Target, the type II restriction enzyme MthTI from Methanothermobacter thermautotrophicus: MSNLLQAIMNIKSIQERNLGSYKGVQDSKNRMNQMGVTLEVFLKDAFCNTFDIENKDLVYSEYFSYLGNQNNPPDMILKGGDAVEVKKITGIKTSIQLNSSYPKSKLFVSDSRITEACKNCEDWEVKDIIYAIGTIPNRVLKLMFFVYGDCYAASPSIYQRIVEEVKGGLHSTGLEFSETNELGRINRVDPLGITDLRVRGMWIIKHPIKVFKNIIPPESIKNNNFNLIALMKAEKYKQFPKKDRKRIEAEDNIEVTDVKIKDPDNPAKLLDSVLVRYDEI

Starting nanobody: EVQLVESGGGVVQPGGSLRLSCAASGFTFKSYWMSWVRQAPGKGPEWVSRISGKGSYTLYADSVKGRFTISRDNSKNTLYLQMNSLRPEDTALYYCARWIYGDKFDQSSSQGTLVTVSS

This is the structural model for those sequences.
Amino acid sequence: MSNLLQAIMNIKSIQERNLGSYKGVQDSKNRMNQMGVTLEVFLKDAFCNTFDIENKDLVYSEYFSYLGNQNNPPDMILKGGDAVEVKKITGIKTSIQLNSSYPKSKLFVSDSRITEACKNCEDWEVKDIIYAIGTIPNRVLKLMFFVYGDCYAASPSIYQRIVEEVKGGLHSTGLEFSETNELGRINRVDPLGITDLRVRGMWIIKHPIKVFKNIIPPESIKNNNFNLIALMKAEKYKQFPKKDRKRIEAEDNIEVTDVKIKDPDNPAKLLDSVLVRYDEI
Amino acid sequence: EVQLVESGGGVVQPGGSLRLSCAASGFTFKSYWMSWVRQAPGKGPEWVSRISGKGSYTLYADSVKGRFTISRDNSKNTLYLQMNSLRPEDTALYYCARWIYGDKFDQSSSQGTLVTVSS
């Protein structure tokens, strides 16, 4: 069974191997640096340790219970483990687009936006979700940020209240509405009745580097060739196998740190969390 | 319970050096970033330096860069601050703290160690 700690160790291993082979070549074909078009494949290989393997699909089928599409969350589910949602962005100043799905603290089988294949891939009701956010300026992976949804997104009721308030405002206009998973659809708004207006929420969220600047000093990531950062609640970290925790904690160049974060549901409260960092200077 | 005990302060002439120590107990020392903070007479606390759990990252306030060096020995649960080229404005009560969030730090039981820089 794979997990995030194993993926971090596998990324570290391949990064160290690539540095040994192509050190000093800025425009080289660094495998991570070309992940701009293959970030999802890079992450699958990280969880499966298949960076150097032909016929990866057989190994993927052993580790993943679900591999998805870009239109429906999540992008993947580890067998008996976490869901993963992959996001690619070119810089930290631009908000991350989530499209019509508000950010998820957890993934629920009852979520209307997941596929039937995802609902049926395992016997599950709720899963932790990892937002795997690759920051890839100029096709070079500079930052790989793994953040669990319950560190980053509020509870669903907070977003659902806003959705219901917006829908209610649209209905108060007296216009004719159809049933939809969107915020609203207003039909036949023109005299010929041939034009519909679709009202969609386009959710965006700040880059986690901006959100968590209080536990990630900017000076500690500036000028690094590559940063890997993972953030989870302390209780989630303790749920990983003891062997995997011991392995990652023993690495001299991986920082495993107890920190606090603001509760996404109530910023007056602080949550015990673990921050994992692997950086190439 | 968390205990942080500072030592190594004293009186020194401008241009002199001191090495501060902070003995830590009651928590997993290597799992925390640690800070040095100082408080001059009549002033609020000023962050001085910070070091990551394994020492991979060190950070300094602009006022001390190039003069102060933070270090730690995780086998001895001890944090250090080497202070060189001391100036009168470095006169303050120095204390160590666990860093866990922003500009907040955990110093609930710390007494600090006094550094006086004067002719």

The site combined a target strand, Glu255 to Lys262, with a loop and helix running from Asn214 to Ser220. The nanobody's CDR2 gathered around target Glu255, Trp33 of CDR1 lay against target Pro217 and Thr257, and CDR3 reached target Asn214 and Lys260. Numbering is sequential along each chain and follows no antibody scheme. All structures and outcomes were computed, and none was checked by experiment.

The first mutant, Gly53→His, was far inferior to the starting design by the score. The glycine backbone had hydrogen-bonded to target Glu255, and with histidine the nanobody could not be placed reliably. This CDR2 turn probably lacked room for a bulky side chain.

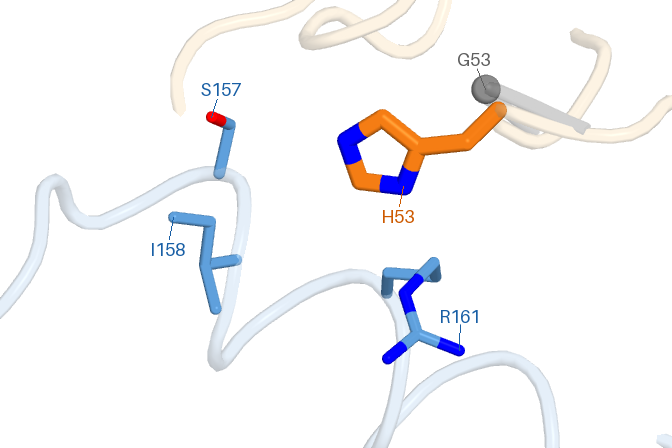
Gly53→His with the old binder laid onto the new pose, showing the old residue in gray, the new in orange and target Ser157, Ile158 and Arg161 in blue. In every panel, a dashed line is a polar contact in that particular model; the text counts only contacts that most of the models share.

The triple mutant Leu59→Tyr, Arg98→Lys and Ser108→Trp scored about level with the start and was set aside. Leu59, just past CDR2, had touched target Pro217 and Glu219, whereas tyrosine lay against Glu219 and Ser220. Positions 98 and 108 had no lasting contact before or after. Binder Arg50 gained a salt bridge to target Glu219, but binder Ser31 lost its backbone hydrogen bond to target Asp258.

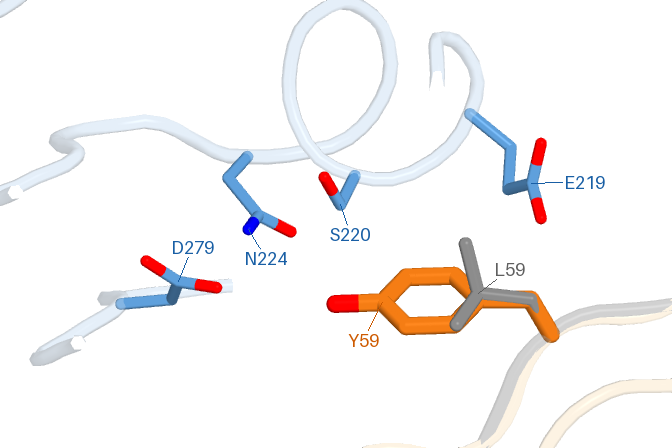
Leu59→Tyr near target Glu219, Ser220 and Asp279, with the old binder overlaid on the new pose.

Leu59→Tyr alone was expected to enhance affinity, and this mutant became the current lead. The ring again met target Glu219 and Ser220, while binder Trp33, Trp47 and Arg50 gained packing on target Ser220, Glu219 and Pro217, respectively. That broader coverage apparently outweighed the contacts binder Tyr57 lost with target Ser220 and Asp279. The comparison suggested that one or both of the earlier companion mutations had cancelled the benefit.

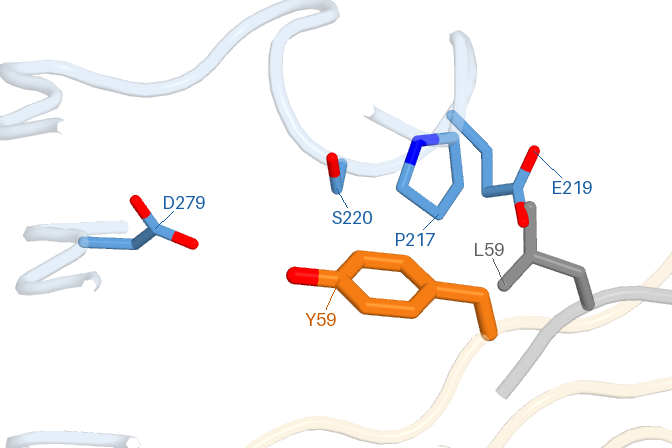
Leu59→Tyr beside target Pro217, Glu219 and Ser220.

Ile100→Phe, in CDR3, was superior by the score and was carried forward. Both residues paired backbones with target Lys260 and packed against it, though only isoleucine also touched Val259. Binder Tyr101 gained contact with target Leu270, while binder Trp33 and Trp99 gave up some contact. The aromatic ring may have suited the lysine's hydrocarbon stem, but the contacts did not clearly explain the gain.

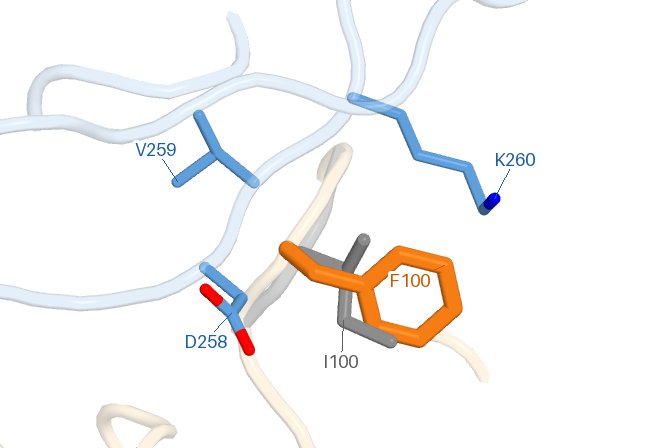
Ile100→Phe with target Asp258, Val259 and Lys260.

Tyr57→Arg, in CDR2, was expected to reduce affinity and was dropped. Tyrosine had rested on target Glu255 and Asp279 and hydrogen-bonded to the backbones of Asn253 and Asp279. Of these contacts arginine kept only the Asp279 bond, and it leaned on target Ile281 instead. Binder Trp33 and Trp47 also lost contacts. Despite the nearby acids, a flat ring seemed more useful here than a positive charge.

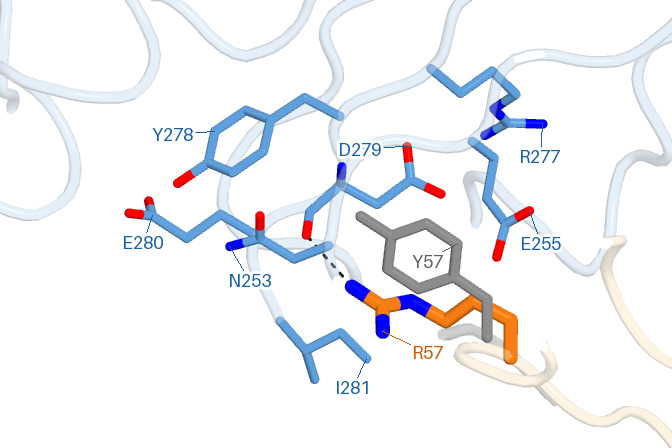
Tyr57→Arg among target Asn253, Glu255, Asp279 and Ile281.

By the score, Trp99→Glu was inferior to the current lead. The CDR3 indole had covered target Asn214, Ile215 and Pro217, whereas glutamate only grazed Asp258. Binder Trp33 also came away from target Pro217. The likely cost was uncovering a partly nonpolar patch, perhaps compounded by bringing two acids together.

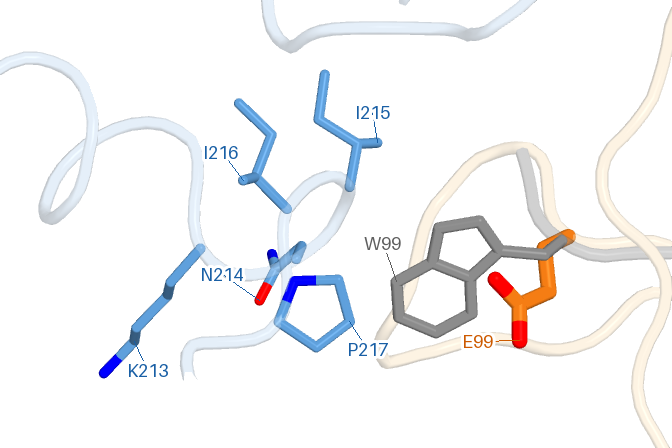
Trp99→Glu beside the target loop from Lys213 to Pro217.

Phe105→Leu was expected to reduce affinity sharply, so the current lead stood. Neither side chain, late in CDR3, held a consistent contact with the target. Binder Trp33 lost its hydrogen bond to target Thr257, while it and binder Tyr57 picked up packing elsewhere. These shifts did not explain so large a drop.

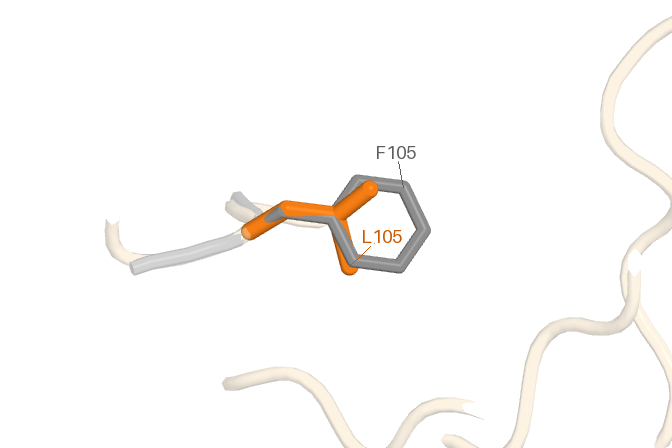
Phe105→Leu, with no target residue near enough to draw.

Pairing the reversion Phe100→Ile with Phe105→Leu left the score about unchanged, and neither mutation was kept. Isoleucine regained target Val259 and retained Lys260, while position 105 stayed off the interface. Binder Trp99 lost packing on target Asn214 and Ile215. The bond from binder Trp33 to target Thr257 vanished again, so its loss alone was unlikely to account for the previous result.

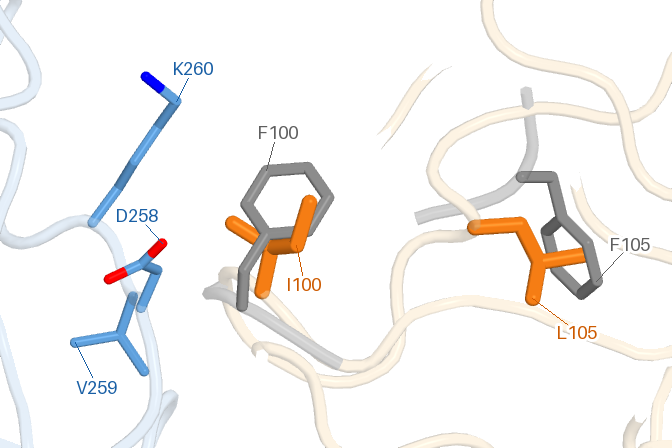
Phe100→Ile and Phe105→Leu, with target Asp258, Val259 and Lys260.

The CDR1 double mutant Lys30→Ser and Ser31→Lys was superior by the score and became the current lead. Position 30 made no regular target contact in either form. Lys31 preserved the backbone hydrogen bond to target Asp258 and added packing against that residue. A long, positive side chain plausibly suited this acidic spot, although neither mutation was tested alone.

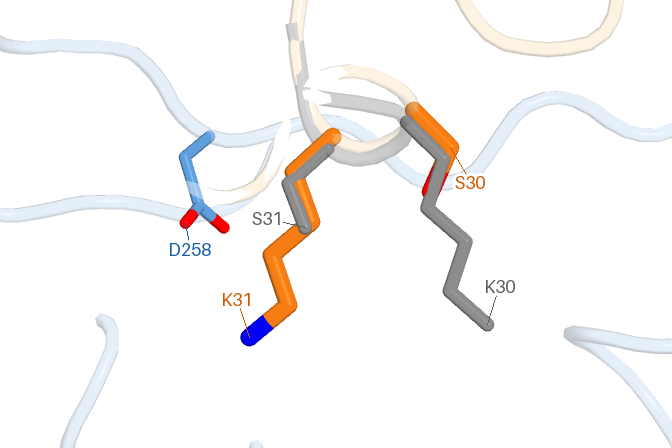
Lys30→Ser and Ser31→Lys, with target Asp258.

On this background, Phe105→Leu made little difference to predicted affinity and was not adopted. Leucine brushed target Leu270, where phenylalanine had made no stable contact, and binder Lys31 gained a salt bridge to target Glu249. The effect of this mutation thus appeared to depend on the surrounding sequence.

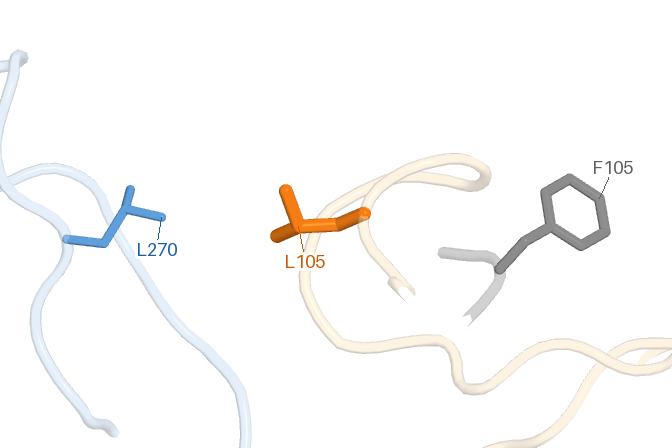
Phe105→Leu near target Leu270, with the old binder superimposed on the new pose.

Ser56→Arg together with Tyr101→Asn was far inferior by the score. In CDR2, arginine gave up serine's side-chain hydrogen bond to target Glu255 but reached Asn253 and formed a salt bridge with Asp279. In CDR3, tyrosine had hydrogen-bonded to target Asn214 and packed against Asn214, Lys260, Lys262 and Leu270, whereas asparagine only bonded to the Lys260 backbone. Lost aromatic packing was a plausible cause, but the two effects could not be separated.

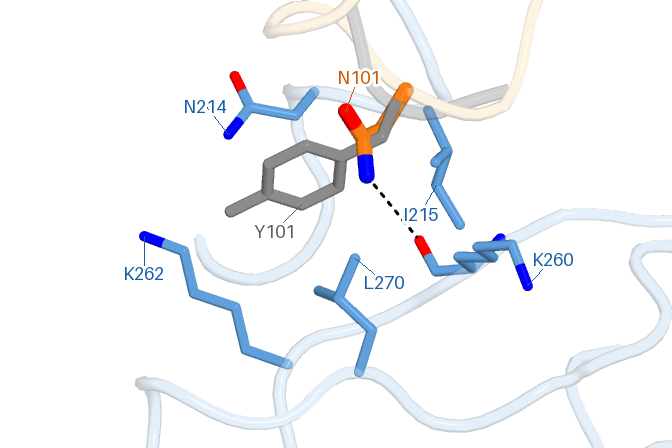
Tyr101→Asn among target Asn214, Lys260, Lys262 and Leu270.

Combining Gly53→His with Ser56→His was expected to reduce affinity greatly. Both original residues had hydrogen-bonded to target Glu255, and the mutant gave no trustworthy binding arrangement. This fitted the idea of a crowded turn, though Gly53→His had done as much alone, leaving the role of His56 unknown.

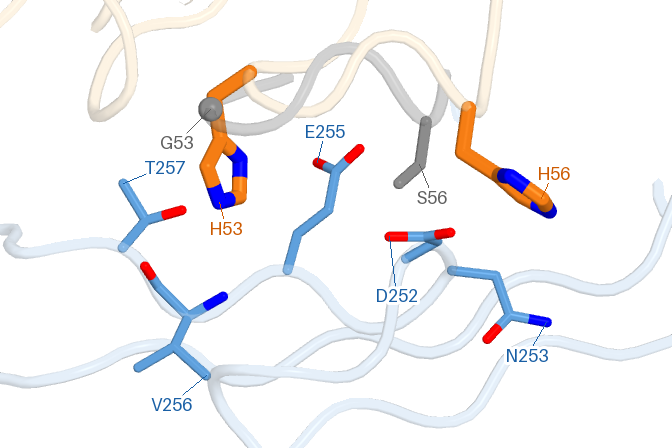
Gly53→His and Ser56→His near target Asn253, Glu255 and Thr257.

The mutant carrying Lys104→Thr and Phe105→Met scored on a par with the current lead and was not kept. Neither CDR3 position engaged the target consistently before or after, which probably explained the tolerance.

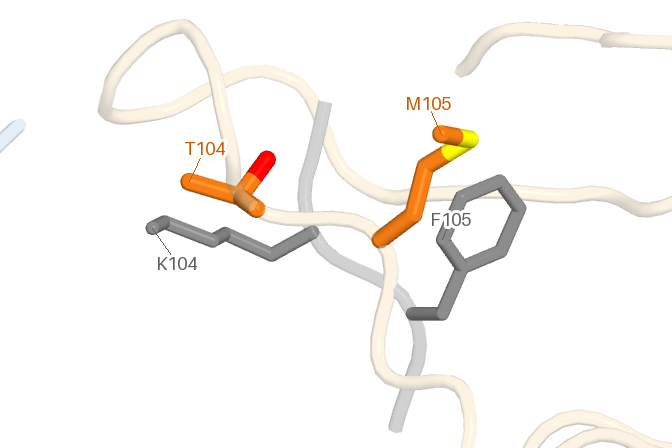
Lys104→Thr and Phe105→Met, with no target residue in drawing range.

Lys104→Thr alone left predicted affinity essentially unchanged, and lysine stayed. Neither residue settled against the target, suggesting that the positive charge contributed little there.

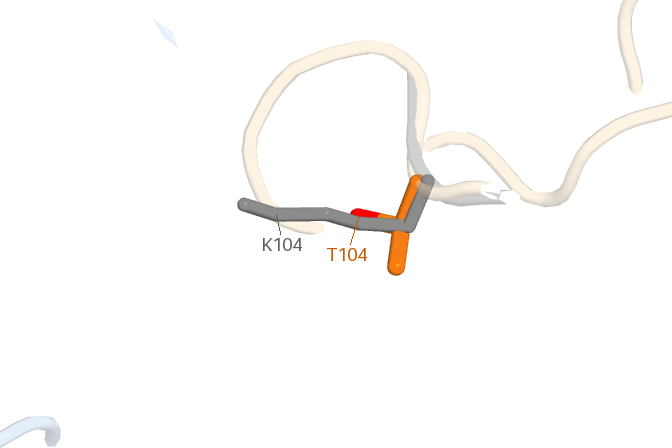
Lys104→Thr, with no target residue close enough to show.

The best design carried Lys30→Ser, Ser31→Lys, Leu59→Tyr and Ile100→Phe. It was far superior to the start by the score, and its interface was predicted with confidence.

Final nanobody: EVQLVESGGGVVQPGGSLRLSCAASGFTFSKYWMSWVRQAPGKGPEWVSRISGKGSYTYYADSVKGRFTISRDNSKNTLYLQMNSLRPEDTALYYCARWFYGDKFDQSSSQGTLVTVSS

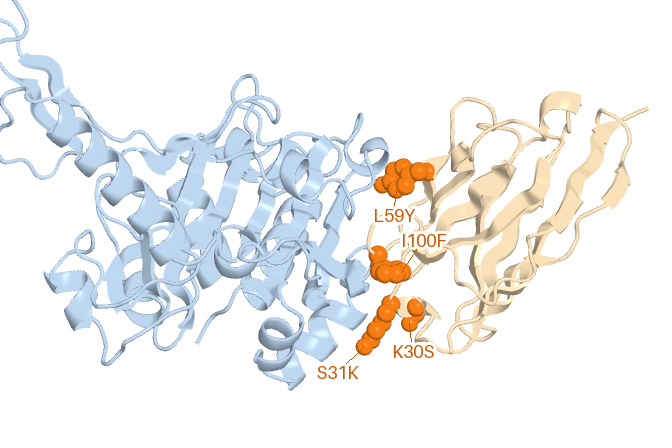
The final complex, with the target pale blue, the binder pale orange and the side chains changed from the start as orange spheres.

The predictions favored a binder that surrounded target Glu255 with hydrogen bonds from a compact CDR2 turn (Ser52, Gly53, Lys54 and Ser56). Backbone pairing from binder positions 31, 100 and 102 secured target Asp258, Lys260 and Asn214, respectively, and Lys31 was preferred when introduced with Ser30.

Around these bonds, the models favored aromatic side chains on the binder: Trp33 and Trp99 over target Pro217, Tyr57 against Glu255 and Asp279, Tyr59 on Glu219 and Ser220, and Phe100 and Tyr101 around Lys260. They argued against bulk at binder position 53, against the charged replacements tried at 57 and 99, and against Arg56 combined with Asn101. Position 104 tolerated threonine, while position 105 called for caution despite making little contact with the target.